Mutating a nanobody against a polyketide cyclase family protein

The target, a polyketide cyclase / dehydrase and lipid transport protein, or possibly one domain of it: MKKISISFELPTVSMPHKIWPYFTDFSLRKLWETDLEEFTITGEMKSGVNGLFKLENMPAMKVVLSTVLINRELTERFDIPDIGALFFSHQIIEYSDNKYAIKAVIELEPTVELSNKVCYDFLKNISNDIIDKAFLLKELVEK

The starting nanobody: DVQLVESGGGLVQPGGSLRLSCAASESIIRIHAIAWYRQGPGEQRELVAVITVYGFTFYADSVKGRFTISRDNAKNMVYLLMSNLRPEDTAVYYCNRIEATPWGQGTQVTVSS

Predicted structure:
């Protein structure tokens, strides 16, 4: 089994400190992740903290914030039975000419032997929703 | 070893719709991803759609946009809603855990004018 990922970037004029609260503050996150019902953590906001993540019409999921880098990256790990570890990474990229981007990375580490096609199809199918939500986020942080 | 039972197949015209049902035990539905597969005449069985325990779904390219997999945990059912059916969708359809054996008897879907 091998890791497989997809990523995309949306350029933005918004500053990292303005974007960051939209990843971590539930009330702001719900504005672009509109099906979110719960995102709570069981401690301080730092790498490795455990939490609970709930979308509409889905069971609550245990989440680990595997990476928390203030104003730079929030990565959320979900362990999905029969599939593997799924990572959603929300990143703020700064280029050398003081330009920024919102970057999303979706990564799958399969825990069972799955064909590459199954893994690719899984990532492909969830990426459309993530892309749509990223466009909403861009609009919000550029207001 | 709890069985998964397929039903809902039949004869349908091109462009029509069918809903297939997969009855499973509570122990399978609650802890396992469930997939629909199909096997046409002289073909190998191919994956069509998957729904995970958490409700994430994914589809083969050949059916994406036309087929919808869903689950009803209260009824211990997984469904495959097939819309805009084409002759190439003709196959025996099976539900199972991902890459697991044994297979049930399946349910025949025939798309013909």

Numbering runs straight along each chain, with no antibody scheme. The target site is a greasy patch formed by Met58, Met61, Ile80, Ile83, Val118, Phe122 and Ile126, with Asp82 on a loop and Asp121 and Asn125 on a helix. The nanobody meets it mainly through CDR1 and CDR2. Every structure here is a model, and every binding outcome is a prediction drawn from those models. Each mutant is built on the best design so far, the incumbent, and compared with it.

Q: What does Ile31Tyr/Ala33Leu do in CDR1? Ile31 grazes target Pro81 and Asp82, while Ala33 rests against Asp82 and hydrogen-bonds to it through the backbone.

A: The pair is computed to be strongly unfavorable, and no reliable pose emerges. Larger side chains may crowd the target's loop, though either mutation could be responsible.

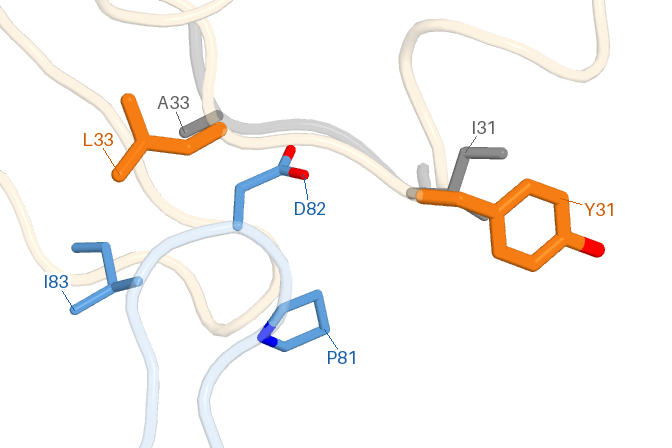
Ile31Tyr/Ala33Leu beside target Pro81, Asp82 and Ile83, with old side chains gray, new ones orange and target residues blue. Here and below, any dashes link polar atoms that lie close in one sampled model; the description keeps to bonds found in a majority of the models.

Q: How about Ala33Val/Tyr59Trp? Ala33 again sits against target Asp82, and Tyr59 brushes target Asp121 and Asn125.

A: It scores far below the incumbent, with no dependable pose. Both mutants enlarge residue 33, which suggests limited room there, but neither changes it alone.

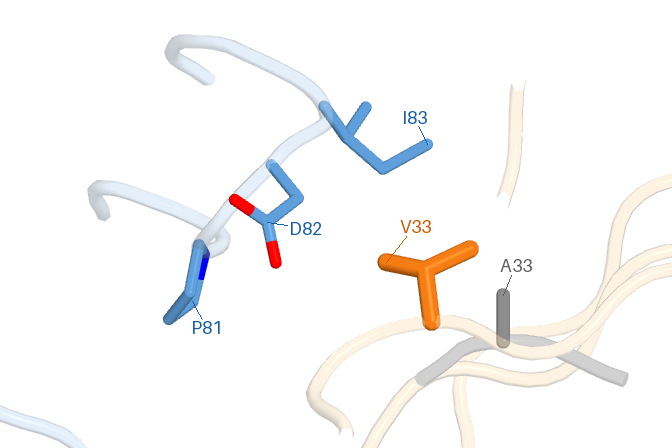
Ala33Val near target Pro81, Asp82 and Ile83.

Q: What happens with Tyr54Val/Thr57Leu/Glu99Lys? Tyr54 lies across target Met61, Ile80 and Pro81. Thr57 just reaches target Asn125, and Glu99 target Glu113.

A: The score falls far below the incumbent's, and the model cannot place the binder with confidence. Losing the broad ring at 54 is a plausible cause, since the other two residues make little contact.

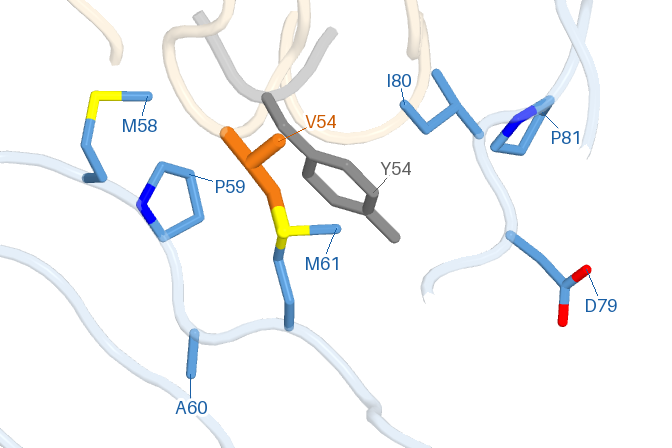
Tyr54Val among target Met58, Pro59, Met61, Ile80 and Pro81.

Q: And Tyr54His/Phe58Tyr/Tyr59Arg? Besides Tyr54 and the peripheral Tyr59, this replaces Phe58, which contacts target Ile83, Val118 and Phe122.

A: This set is computed to be highly unfavorable, leaving the pose unresolved. Histidine keeps a ring at 54, but a smaller, more polar one that may suit methionine and isoleucine neighbors poorly.

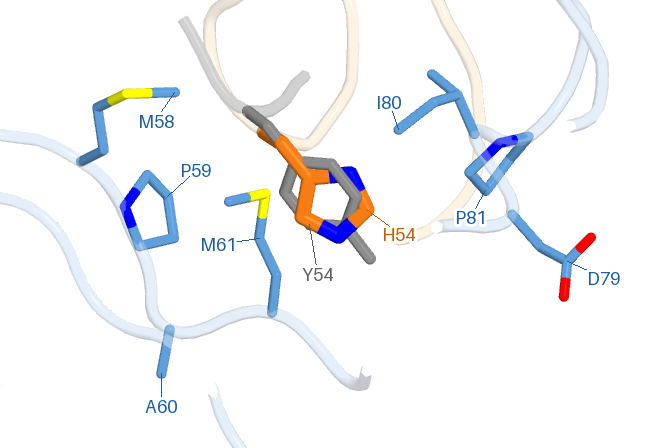
Tyr54His with target Pro59, Met61, Ile80 and Pro81.

Q: How does His32Leu/Phe56Ser fare? His32 hydrogen-bonds to target Asp82, and Phe56 nestles among target Met58, Met61, Ile80, Phe122 and Ile126.

A: It scores far below the incumbent and yields no trustworthy complex. Leucine cannot make the side-chain hydrogen bond, and serine offers little to a greasy hollow, so both losses may matter.

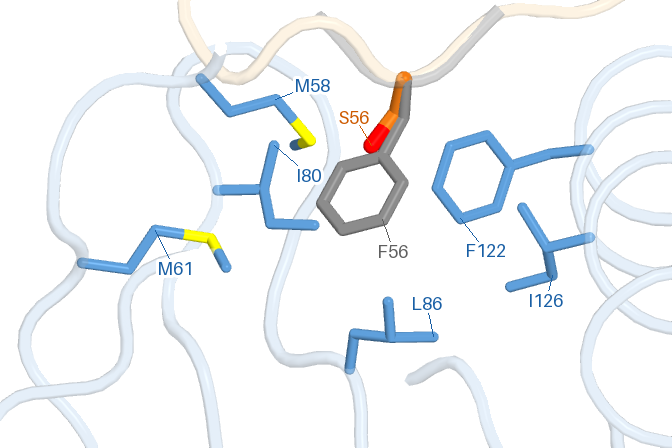
Phe56Ser, overlaid on the incumbent's pose, with target Met58, Met61, Ile80, Phe122 and Ile126.

Q: What about Phe56Leu/Thr101Gly? Phe56 occupies that same hollow, while Thr101 in CDR3 has no lasting contact with the target.

A: The pair is computed to be favorable and becomes the incumbent. Leu56 keeps target Ile80 and Phe122, Gly101 stays out of contact, and binder Lys64 settles against target Asp121. Leucine may supply enough nonpolar surface with an easier fit, although the glycine could contribute indirectly.

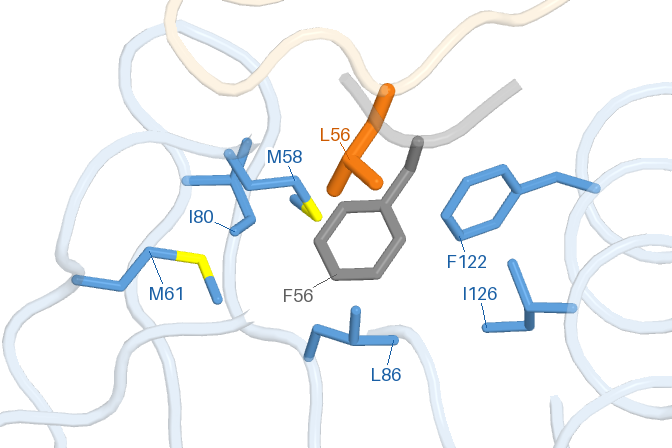
Phe56Leu amid target Met58, Met61, Ile80, Leu86, Phe122 and Ile126.

Q: Where does Thr52Ser/Glu99Asn land? Thr52 presses on target Ile80 and Ile83, and Glu99 now leans on target Val112.

A: It scores above the incumbent, so both mutations carry forward. The new residues touch the target only lightly, while binder Ala33 gains contact with target Ile83. Dropping a methyl group may let the loops sit closer, and asparagine removes a negative charge near target Glu113.

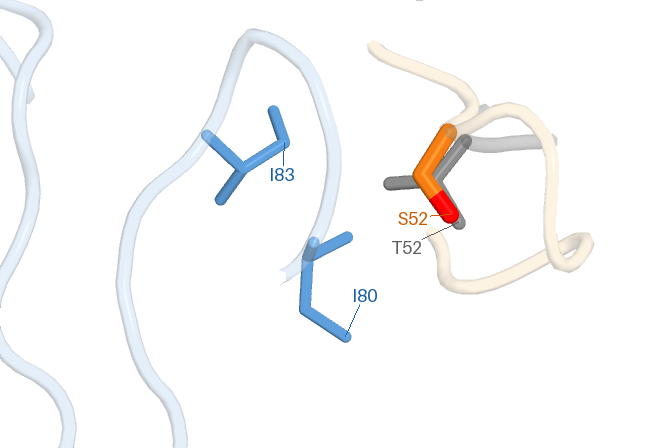
Thr52Ser next to target Ile80 and Ile83.

Q: What comes of Ser52Gly/Ile98Asn? Ser52 skims target Ile80 and Ile83, and Ile98 rests on target Val112.

A: The combination is computed to be very unfavorable, without a convincing pose. Glycine could loosen CDR2, and asparagine replaces a nonpolar contact with a polar group.

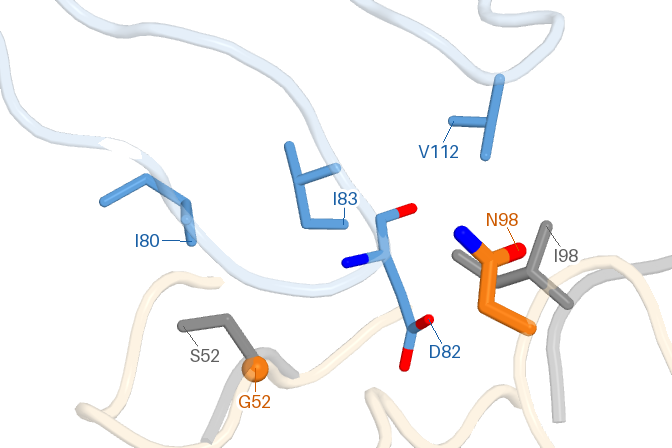
Ser52Gly/Ile98Asn, overlaid on the incumbent's pose, with target Ile80, Asp82, Ile83 and Val112.

Q: How does Ile31Lys/Gly55Leu compare? Ile31 only grazes target Pro81 and Asp82, and Gly55 makes no regular contact.

A: This mutant scores above the incumbent and replaces it. Leu55 takes over a contact with target Pro59 from binder Tyr54, while Lys31 remains at the fringe. Added nonpolar surface may help, as may a positive charge in the vicinity of target Asp82.

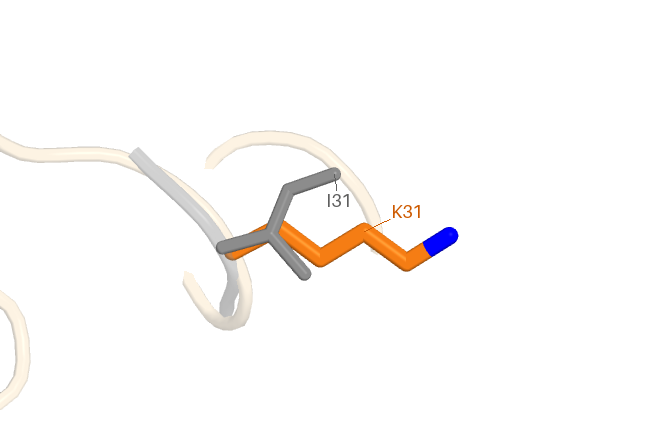
Ile31Lys, with no target residue close enough to be drawn.

Q: What does Tyr54Ser/Phe58Leu/Asn99Asp do? Tyr54 covers target Met61, Ile80 and Pro81, Phe58 meets target Ile83, Leu114, Val118 and Phe122, and Asn99 brushes target Val112.

A: It scores far below the incumbent. The binder shifts: Ser54 just reaches target Pro59, Leu58 moves to Phe122 and Ile126, and Asp99 rests on Val112. Binder His32 loses its hydrogen bond to target Asp82, though Val53 gains one through its backbone. Removing two rings probably leaves too little to hold the original pose.

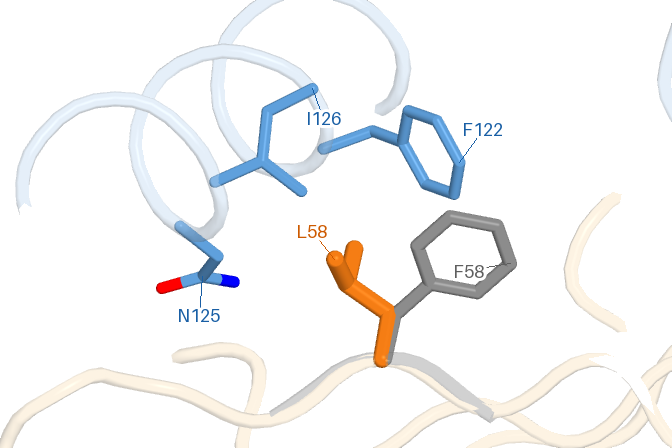
Phe58Leu by target Phe122, Asn125 and Ile126, with the old binder laid onto the new pose.

Q: And Phe58Leu/Ile98Tyr? Phe58 spans target Ile83, Leu114, Val118 and Phe122, and Ile98 touches target Val112.

A: The pair scores about level with the incumbent and is not kept. The pose shifts, putting Leu58 against target Val118, Asp121 and Phe122, while Tyr98 picks up Ile83 and Leu114. The new ring appears to cover what the old one vacates, so leucine at 58 is tolerable in this company.

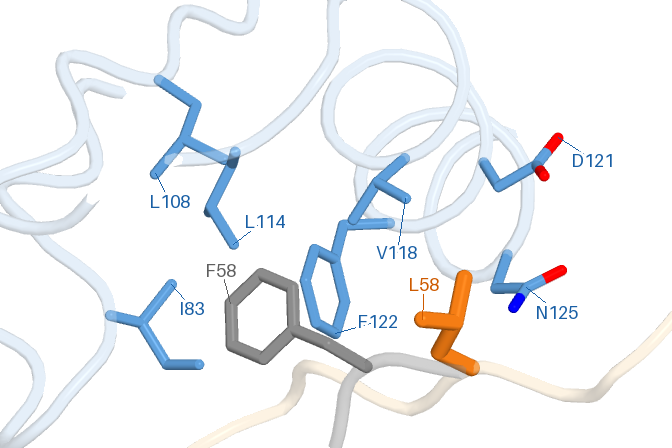
Phe58Leu with target Ile83, Leu114, Val118, Asp121 and Phe122.

Q: What about Val53Gln/Leu56Pro/Ile98Tyr? Val53 sits on target Pro81, Leu56 on target Ile80 and Phe122, and Ile98 on target Val112.

A: The trio is computed to be strongly unfavorable, and its placement is uncertain. Tyr98 is tolerated in the previous mutant, so suspicion falls on CDR2, where proline constrains the backbone and glutamine puts a polar group at a nonpolar contact.

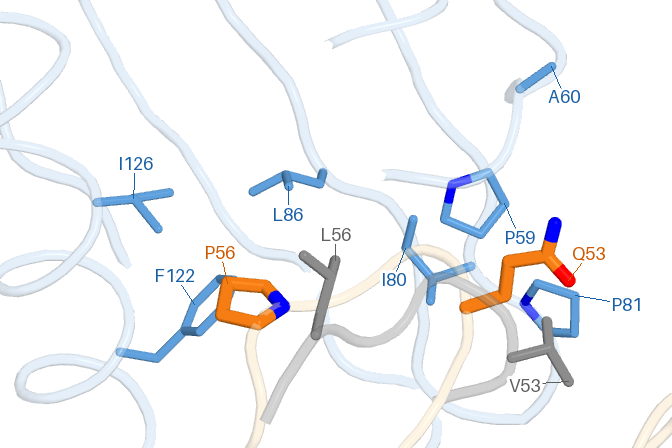
Val53Gln/Leu56Pro, overlaid on the incumbent's pose, near target Ile80, Pro81, Phe122 and Ile126.

Q: How does His32Asn/Phe58Tyr turn out? His32 hydrogen-bonds to target Asp82, and Phe58 lies between target Ile83, Leu114, Val118 and Phe122.

A: It scores far below the incumbent. Asn32 touches target Asp82 without the hydrogen bond, and binder Ala33 loses its packing there. Tyr58 contacts target Val118, Asp121 and Phe122, and binder Thr57 gains a backbone hydrogen bond to Asn125. The weakened hold on Asp82 seems the likelier cost.

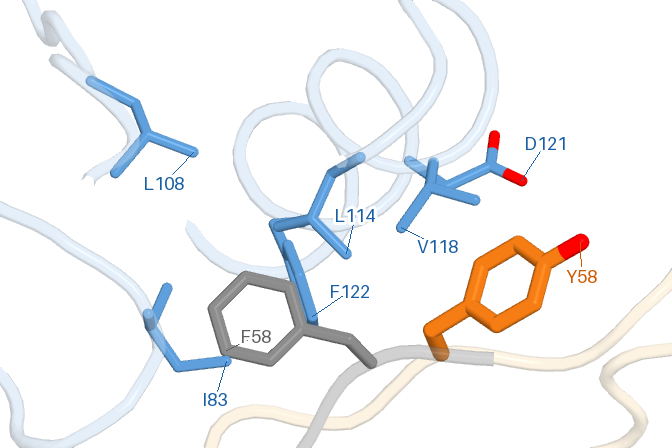
Phe58Tyr beside target Ile83, Leu114, Val118, Asp121 and Phe122.

Q: What happens with Ser52Ala/Leu56Ile/Ile98His? Ser52 skims target Ile80 and Ile83, Leu56 contacts target Ile80 and Phe122, and Ile98 meets target Val112.

A: These mutations are computed to be very unfavorable together, and no firm pose appears. The lost hydroxyl, the altered branching at 56 or the more polar residue at 98 could each matter, but the contacts cannot say which.

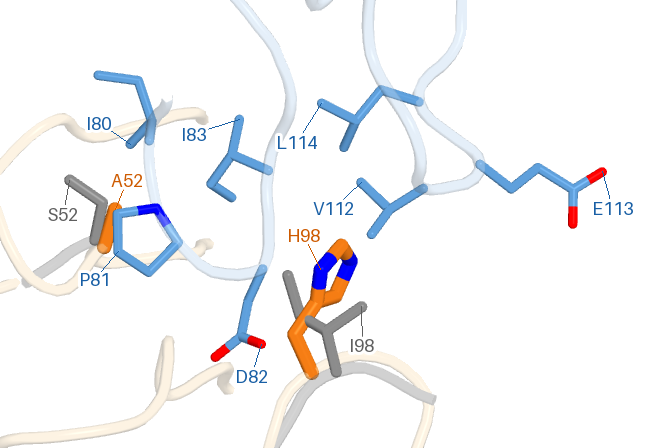
Ser52Ala/Ile98His, overlaid on the incumbent's pose, with target Ile80, Ile83, Val112 and Leu114.

Q: How about Ser52Gly/Tyr54Ser/Tyr59Val? Ser52 lies near target Ile80 and Ile83, Tyr54 covers target Met61, Ile80 and Pro81, and Tyr59 grazes target Val118.

A: The mutant scores far below the incumbent, with no credible pose. Every replacement of Tyr54 so far accompanies a large drop, which suggests the ring matters, though it is never changed alone.

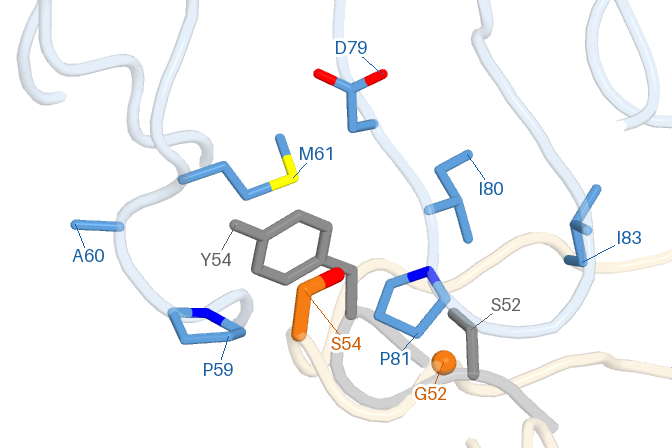
Ser52Gly/Tyr54Ser around target Pro59, Met61, Ile80, Pro81 and Ile83.

Q: Where does Thr57Lys/Phe58Tyr/Tyr59Thr land? Thr57 brushes target Phe122, Phe58 contacts target Ile83, Leu114, Val118 and Phe122, and Tyr59 grazes Val118.

A: The set is computed to be favorable and becomes the incumbent. The backbone of Lys57 hydrogen-bonds to target Asn125, Tyr58 lies along Val118, Asp121 and Phe122, and Thr59 just reaches Asp121. Tyrosine may suit this partly polar helix face. His32Asn/Phe58Tyr makes similar helix contacts, so keeping His32 may be the difference, though the mutations at 57 and 59 could also help.

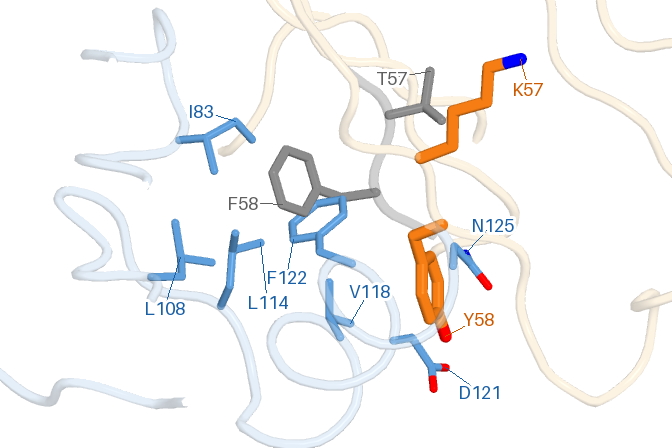
Thr57Lys/Phe58Tyr along target Val118, Asp121, Phe122 and Asn125.

This incumbent is the overall best, scoring far above the starting nanobody with a confidently predicted interface. It carries Ile31Lys/Thr52Ser/Gly55Leu/Phe56Leu/Thr57Lys/Phe58Tyr/Tyr59Thr/Glu99Asn/Thr101Gly.

Its sequence: DVQLVESGGGLVQPGGSLRLSCAASESIIRKHAIAWYRQGPGEQRELVAVISVYLLKYTADSVKGRFTISRDNAKNMVYLLMSNLRPEDTAVYYCNRINAGPWGQGTQVTVSS

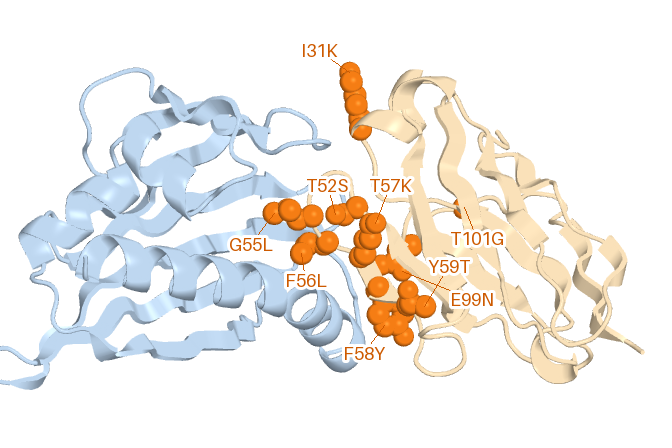
The final complex, target pale blue and binder pale orange, with side chains that differ from the start as orange spheres.

What does this target want? The predictions favor a nonpolar CDR2 surface bordered by polar contacts. Binder Tyr54 spreads over target Met58, Pro59, Met61, Phe78 and Ile80, flanked by Val53 on target Pro81 and Leu55 on target Met58 and Phe88. Leucine at 56 meets target Leu86 and Phe122, and a ring at 58 covers the target helix, where leucine at best breaks even. A small serine suits position 52, and a nonpolar residue at 98 reaches target Leu114.

At the border, target Asp82 takes hydrogen bonds from binder His32 and the Ala33 backbone, plus a salt bridge from Arg97. Binder Asp61 and Lys64 pair with target Lys117 and Asp121, respectively, and the backbone at 57 bonds to target Asn125.

The predictions disfavor mutants that replace His32 or Tyr54, enlarge Ala33, put glycine or alanine at 52, put serine, proline or isoleucine at 56, or put asparagine or histidine at 98. Since every mutant combines changes, these are patterns to test one residue at a time.